# Side-chain replacements at a nanobody–ferredoxin interface

A phenylalanine near the C-terminus, flanked by glutamates, marked the site addressed on the target, a 2Fe-2S ferredoxin from Aphanothecaceae. All structures and outcomes here came from a predictive model rather than measurement, and real binding may differ.

Target sequence: MSRTPKIDETFSVTLINEKRDLDKTILVSEREIILDIAEQEQLKLPYSCRAGACIDCLGKVVKGQVDQSEKALEFLKPDELKAGYVLLCACSPRSDCVIETHQAEELFGED

Starting nanobody sequence: QVKLQESGGGLVQPGESLTLSCAVSVRMKRVIRAGWYRQAPGKQREMVASIAYHDRIEYLDSVKGRFTVSRDNTKNTVKLQMNSLKPEDTAIYYCNALIYLDGRSDDYWGQGTQVTVSS

Modelled complex:
Amino acid sequence: MSRTPKIDETFSVTLINEKRDLDKTILVSEREIILDIAEQEQLKLPYSCRAGACIDCLGKVVKGQVDQSEKALEFLKPDELKAGYVLLCACSPRSDCVIETHQAEELFGED
Amino acid sequence: QVKLQESGGGLVQPGESLTLSCAVSVRMKRVIRAGWYRQAPGKQREMVASIAYHDRIEYLDSVKGRFTVSRDNTKNTVKLQMNSLKPEDTAIYYCNALIYLDGRSDDYWGQGTQVTVSS
Repeated sequence: MSRTPKIDETFSVTLINEKRDLDKTILVSEREIILDIAEQEQLKLPYSCRAGACIDCLGKVVKGQVDQSEKALEFLKPDELKAGYVLLCACSPRSDCVIETHQAEELFGED
Repeated sequence: QVKLQESGGGLVQPGESLTLSCAVSVRMKRVIRAGWYRQAPGKQREMVASIAYHDRIEYLDSVKGRFTVSRDNTKNTVKLQMNSLKPEDTAIYYCNALIYLDGRSDDYWGQGTQVTVSS
């Protein structure tokens, strides 16, 4: 009896932020959480809860597709979801992606 | 420093109404969600009502239709209108807010206000 192993698809996730001089590409599988892998790669991205219930890990997808947890989809506004906002602590890639990090300041910071 | 200050608690008879108010010491733009929790002696604190920055509202099932949460961004307040009060609503009511400040979000709590509905 032979077995055919299932291999998760792995994507390039490029994390950028011009103000923080961040331009780093990490490899993340379709089943892994982007923030988790970023931390394994020693990137110091913001987070508080890791459960899709806070905003600190907010990113914005510039290119590509991600899958977000149901709680993350309920947390963000429809217009924010359409604009590409994602919670990095609760999403996994579905294609090669380019994502802007540290986006919470745009929604909740000073202006 | 962030401060949440509740007001409006008191002693009422069943069927009466109270309005709780929570003054928030930062601009409401920074408030990701705010709401009200309550705790009766010997019980766990439970969420009563919450309102998110996009105005999504959640209620405890037992208060739906009787309680209304709202916020006033110009007055920096969160309110809980409590109608048709019952003895089982007796508790200390706490204001809670998830606030983004200094590059992170944290939960903040008021000191609580007592609501007592006589039996």

Residues were numbered sequentially along each chain, not by an antibody scheme. That phenylalanine, target F108, initially met binder I32 in CDR1, Y53 in CDR2 and Y100 in CDR3. Every replacement was made in the binder, and each design was built from and compared with the working design, the best one up to that point.

## The rim of the site and the loop around target D56

The first design combined R to S at position 30, A to L at position 52 and R to Q at position 56. R30 had formed a salt bridge with target E110, while A52 and R56 had no stable contacts. The calculation favored the combination, which became the working design. L52 packed against target F75, S30 grazed F108 and E110, and Q56 grazed E74. The added hydrophobic contact may have outweighed the lost salt bridge, although no replacement was isolated.

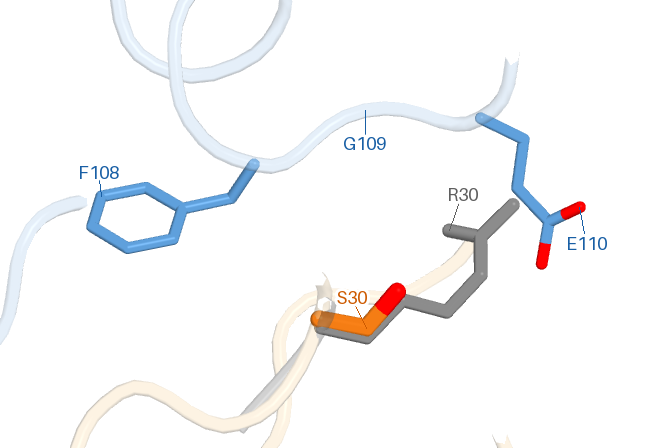
R to S at position 30 near target F108, G109 and E110, with the old side chain gray, the new one orange and target residues blue. Dashes in these pictures mark polar contacts in a single prediction; the discussion ignores those that don't recur across predictions.

The next design carried R to L at position 33, R to P at position 104 and S to P at position 105. R33 had brushed target A53 and F75, and R104 had brushed D56, to which S105 made hydrogen bonds, including through its backbone. It scored far below the working design, and no reliable pose emerged. Proline lacks both a hydroxyl and a backbone NH, and two in succession could also have distorted CDR3.

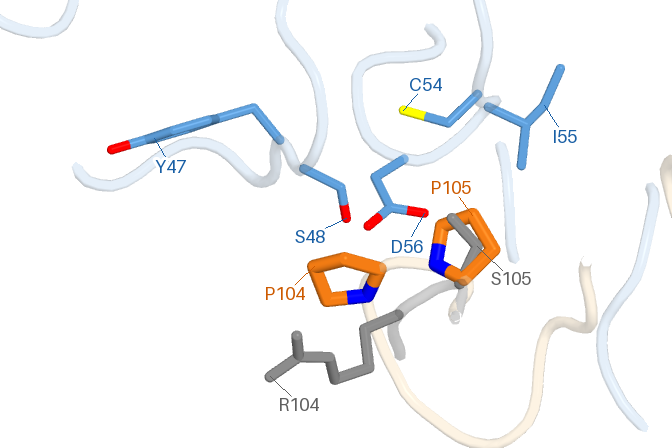
The prolines replacing R104 and S105, overlaid on the earlier pose near target S48, I55 and D56.

R to K at position 33 and R to K at position 104 altered the same two lightly engaged arginines. Predicted affinity was essentially unchanged, and neither was kept. K33 made no lasting contact and K104 skimmed target S48 and D56, suggesting that neither guanidinium group was needed.

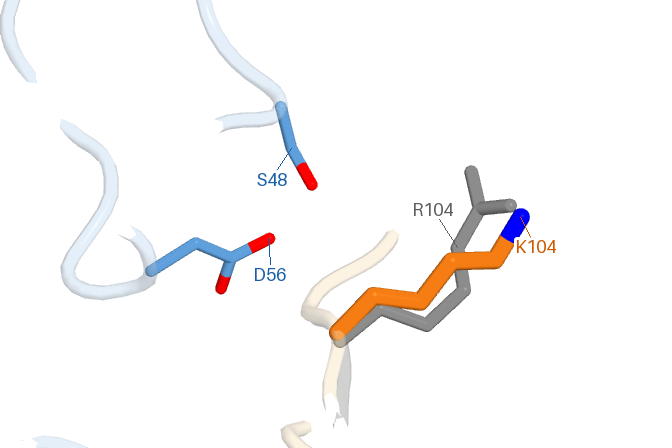
R to K at position 104 beside target S48 and D56.

R to K at position 104 was then paired with S to M at position 105, changing both residues facing target D56. The pair was strongly disfavored by the calculation and could not be placed with confidence. Since K104 had just been tolerated, the likelier cause was methionine, which is larger than serine and has no hydroxyl to offer a carboxylate.

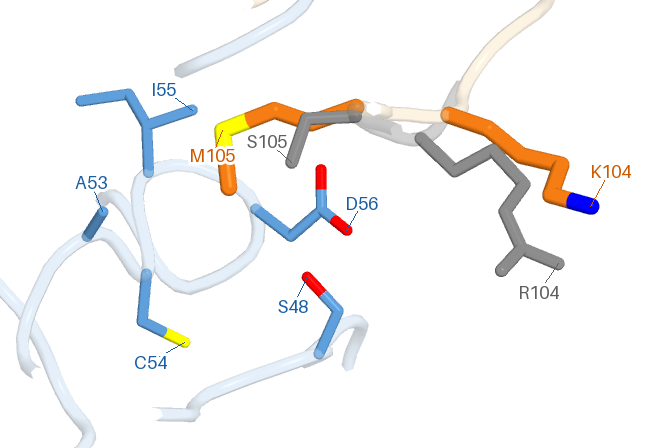
S to M at position 105 and R to K at position 104, with target S48, I55 and D56.

Another design joined R to I at position 33, Q to K at position 56 and S to Q at position 105. The old residues had lightly touched target A53 and F75, grazed E74 and hydrogen-bonded to D56, respectively. Predicted affinity decreased. Yet I33 packed on target F75, K56 formed a salt bridge with E74, and Q105 bonded to the backbone of A53 and I55 while keeping its own backbone bond to D56. Binder D107 also paired with target R50. These gains did not explain the decline, though the serine's side-chain bond to D56 was gone.

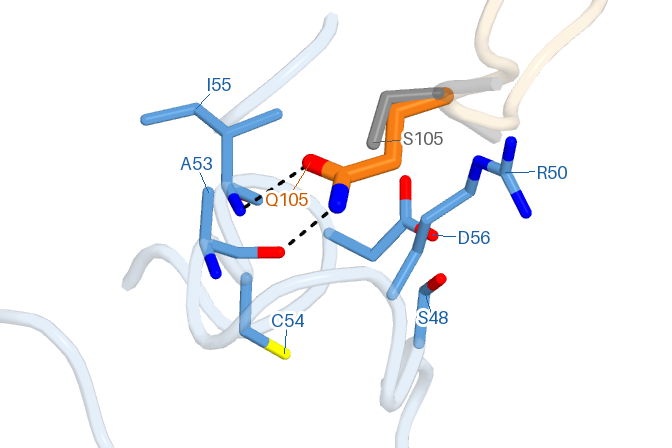
S to Q at position 105 among target S48, R50, A53, I55 and D56.

## CDR2 and the target segment from E74 to E80

Y to F at position 53 removed the hydroxyl from a tyrosine that had hydrogen-bonded to target E80 and packed against E80 and F108. This was predicted to weaken binding. F53 retained the packing and added target F75, but lost the bond to E80. The hydroxyl therefore appeared to contribute something the ring alone could not supply.

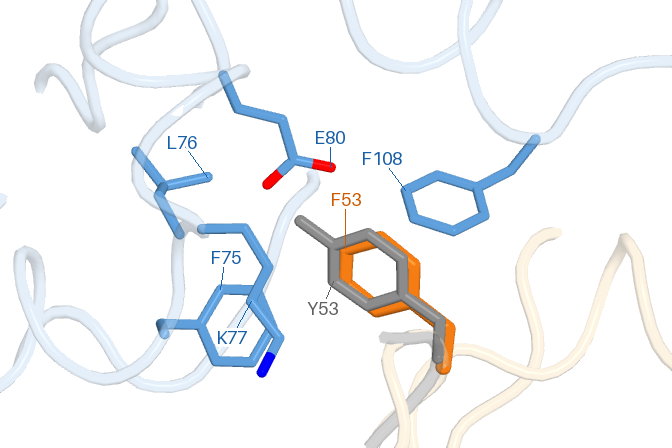
Y to F at position 53 with target F75, K77, E80 and F108.

H to Y at position 54 came with Q to R at position 56. H54 had bonded to the backbone of target F75 and rested on K77, whereas Q56 had only grazed E74. The pair was expected to enhance affinity and entered the working design. Y54 lay across target L76, K77 and P78 and bonded to the backbone of E74 and L76. The restored R56 now formed a salt bridge with E74, and binder Y53 gained a bond to the backbone of target K77. The longer aromatic side chain, the charge pair or both could have been responsible.

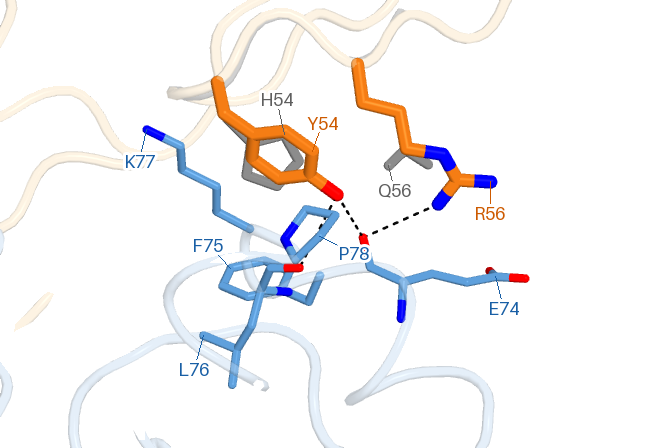
H to Y at position 54 and Q to R at position 56 along target E74 to P78.

R to K at position 56 changed the residue that packed and paired with target E74. The design scored level with the working design, and R56 stayed. K56 bonded to the backbone of E74 instead, so that particular salt bridge seemed dispensable.

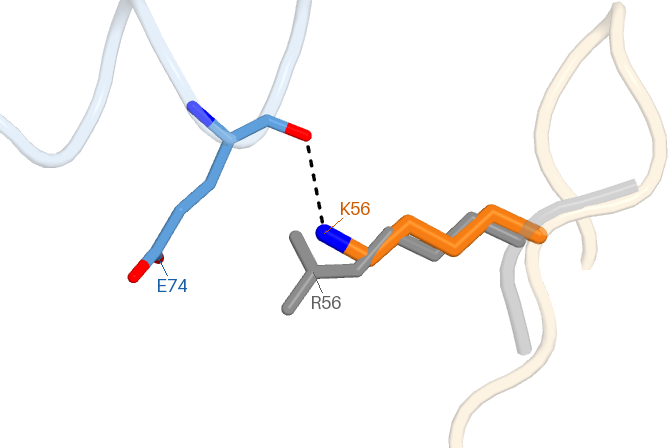
R to K at position 56 beside target E74.

A broader change combined L to V at position 52, Y to N at position 53 and Y to S at position 54. Together the old residues had covered target F75 to P78, E80 and F108. The calculation showed no clear preference, and the working design was retained. The binder adopted a different pose, with V52 on target I55 and F108, N53 just reaching F108 and S54 disengaged. The tie thus said little about the tyrosines' value in the original pose.

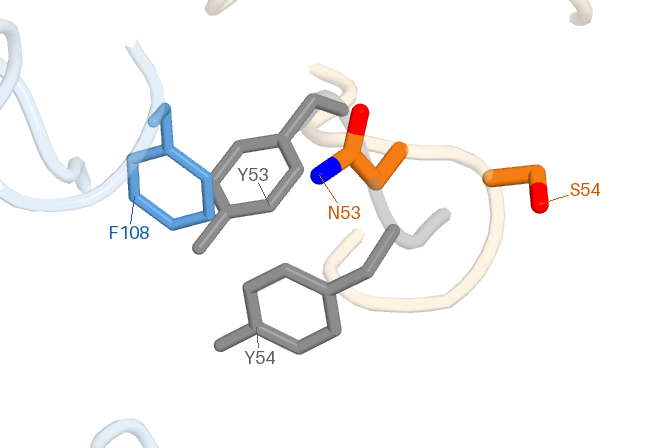
Y to N at position 53 and Y to S at position 54 near target F108, with the old binder overlaid on the new pose.

## The hydrophobic center and the acidic tail

Y to T at position 54, Y to N at position 100 and R to N at position 104 were made together. Y54 had covered target L76 to P78, and R104 had brushed D56. Y100 had packed against I55, A104, E105, F108 and G109 and hydrogen-bonded to E105. Predicted affinity fell sharply, with no dependable pose. Losing two broad aromatic surfaces was a plausible cause, but their shares could not be separated.

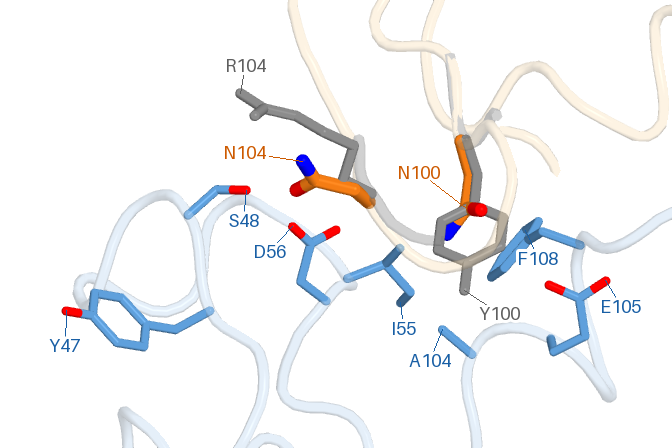
The asparagines replacing Y100 and R104, overlaid on the earlier pose near target I55, D56, E105 and F108.

The following design had K to M at position 29, L to G at position 52 and S to R at position 105. K29 had packed on target F108, bonded to the backbone of G109 and formed a salt bridge with D111. L52 had contacted F75, and S105 had held D56. These replacements were expected to reduce affinity greatly, and the binder's placement was uncertain. Each changed an engaged side chain, so any of them could have contributed.

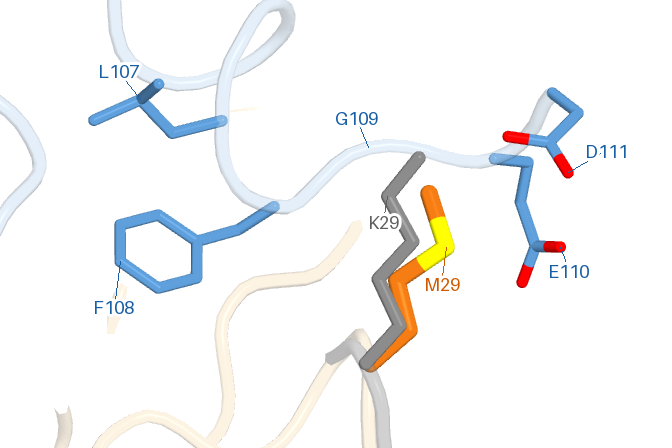
K to M at position 29, overlaid on the earlier pose beside target F108 to D111.

R to K at position 104 was next made alone, at the marginal contact with target D56. It left predicted affinity about the same and was not adopted. K104 again skimmed target S48 and D56, consistent with a peripheral position that accepted either basic residue.

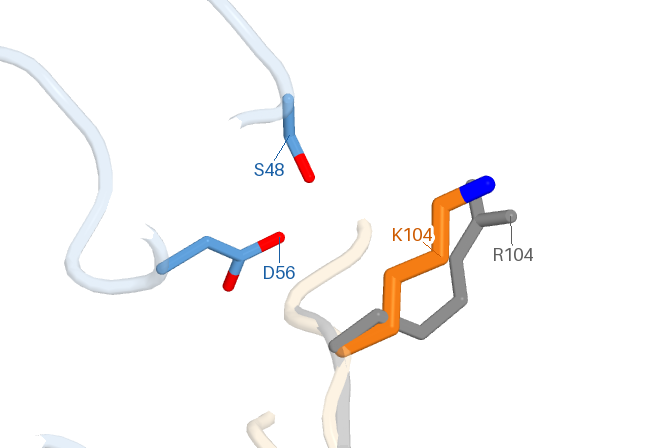
The single R to K replacement at position 104, with target S48 and D56.

I to T at position 32 altered a residue packed among target I55, F75 and F108. It was predicted to strengthen binding and was carried forward. T32 kept the same partners, while binder L98 gained contact with target F75, Y100 with D56 and L101 with E110. The smaller, still β-branched side chain may have let CDR3 settle closer to the target.

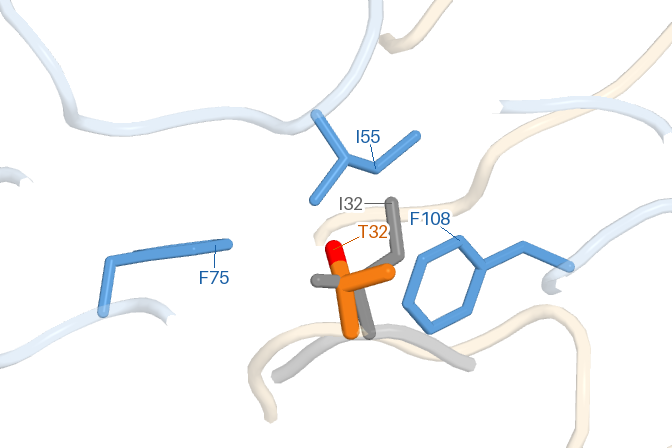
I to T at position 32 among target I55, F75 and F108.

## CDR loop contacts around the center

S to H at position 30 accompanied S to K at position 105. S30 by then hydrogen-bonded to the backbone of target F108, and S105 still bonded to D56. The design scored well below the working design and gave no trustworthy pose. Lysine might have been expected to suit an aspartate, but a short hydrogen-bonding group may have fitted better. An effect of H30 could not be excluded.

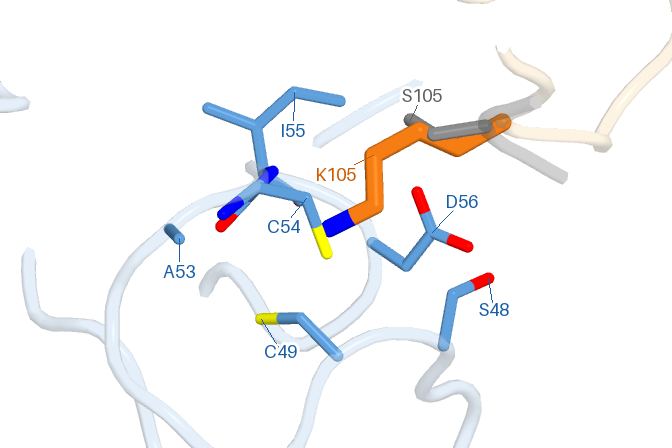
S to K at position 105, overlaid on the earlier pose near target S48, C54, I55 and D56.

Y to V at position 54, L to I at position 98 and G to S at position 103 formed the next design. Y54 had bonded to the backbone of target E74 and covered L76 to P78, L98 had packed on C54 and F75, and G103 had grazed D56 and E105. The calculation strongly disfavored it. V54 touched target F75 to K77 but reached neither P78 nor E74, I98 shifted to A51, and S103 merely brushed E105. Binder Y53 also lost its bond to target K77. The β-branched replacements perhaps lacked the reach or shape of their predecessors.

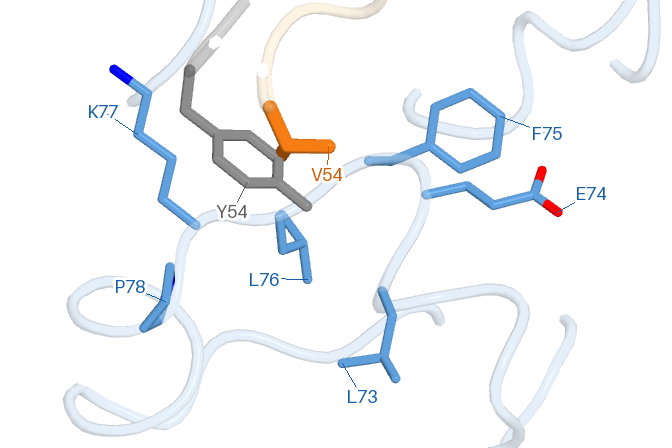
Y to V at position 54 along target L73 to P78.

D to G at position 55, D to R at position 102 and D to N at position 107 removed binder aspartates that had no persistent target contacts. No appreciable change in affinity was predicted, and none was kept. The new residues also stayed unengaged, so a more positive charge away from the contacts seemed to offer little, even against this acidic target.

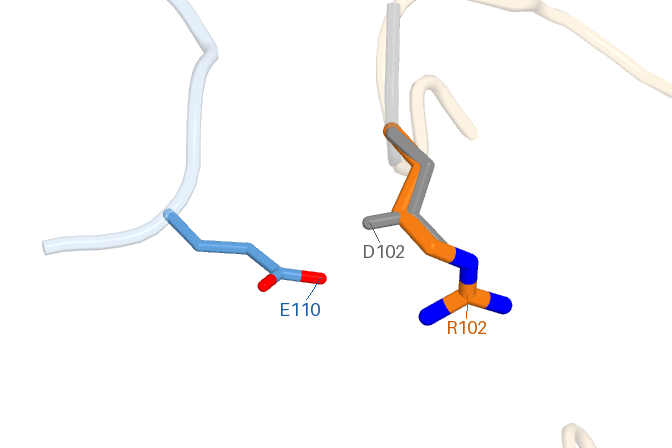
D to R at position 102, with target E110.

Y to M at position 53 changed the residue that hydrogen-bonded to target E80 and the backbone of K77 and packed on both and on F108. A large decrease in affinity was predicted, and the pose was unresolved. Phenylalanine had cost less in an earlier background, suggesting that the ring as well as the hydroxyl supported this pose.

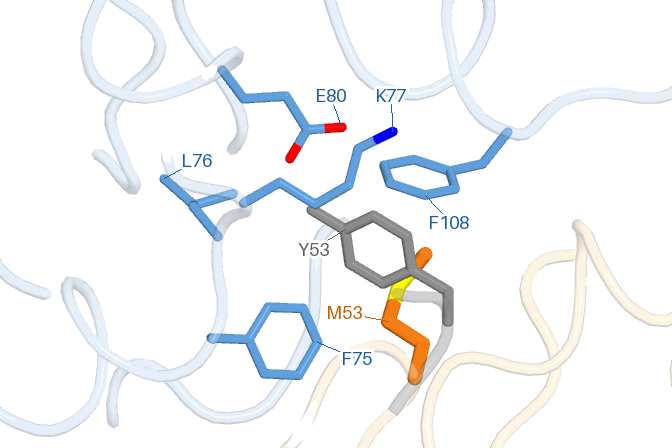
Y to M at position 53 with target K77, E80 and F108.

R to V at position 56, L to K at position 98 and S to Q at position 105 altered contacts with target E74, with C54 and F75, and with D56, respectively. The result scored far below the working design, without a credible pose. Placing a charge against a hydrophobic patch may have been costly, although Q105 had also appeared in an earlier disfavored design.

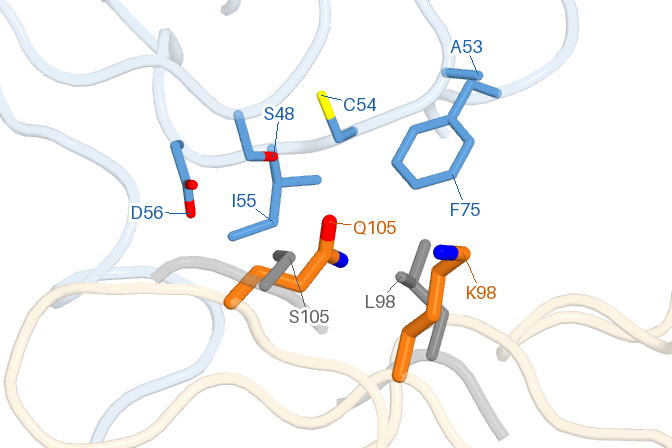
S to Q at position 105 and L to K at position 98, with target C54, I55, D56 and F75.

Y to L at position 54 changed only the tyrosine that spanned target L76 to P78 and bonded to the backbone of E74. It was predicted to weaken binding markedly, and no clear pose was obtained. Hydrophobicity alone seemed insufficient here, since leucine lacked the flat ring and polar group shared by histidine and tyrosine.

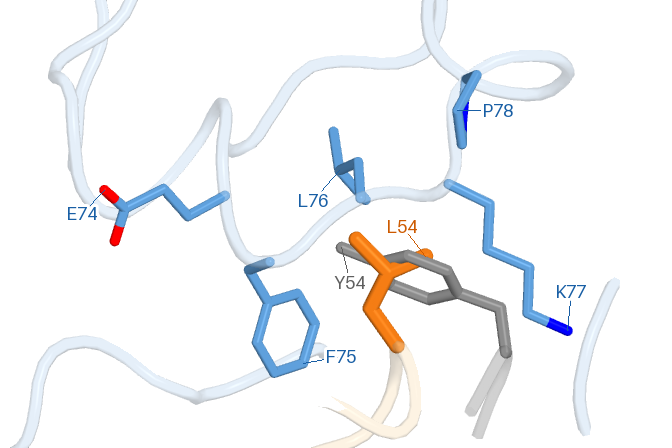
Y to L at position 54 along target E74 to P78.

## The complete interface

The best design overall carried S30, T32, L52 and Y54, with position 56 returned to its original arginine. It scored far above the starting nanobody, and its interface was predicted with confidence.

Final nanobody sequence: QVKLQESGGGLVQPGESLTLSCAVSVRMKSVTRAGWYRQAPGKQREMVASILYYDRIEYLDSVKGRFTVSRDNTKNTVKLQMNSLKPEDTAIYYCNALIYLDGRSDDYWGQGTQVTVSS

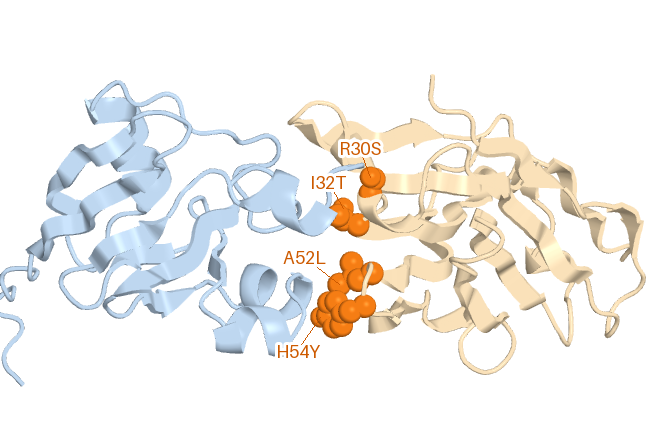
The final complex, with the target pale blue, the binder pale orange and side chains differing from the start as orange spheres.

The predictions favored close, uncrowded packing on target I55, F75 and F108, supplied by a compact binder T32 together with L52, L98 and Y100. Along target E74 to E80 they favored tyrosines at binder positions 53 and 54, combining ring packing with hydrogen bonds. Arginine and lysine served equally at binder positions 56 and 104, while K29 and S30 met the backbone of the target's tail. Target D56 appeared to prefer serine at binder position 105, since every design replacing it was disfavored, although always alongside other changes.

The calculations argued against aliphatic replacements for the CDR2 tyrosines, removal of the Y53 hydroxyl, and proline or long side chains at position 105. They gave no reward for adding positive charge at positions that did not touch the target.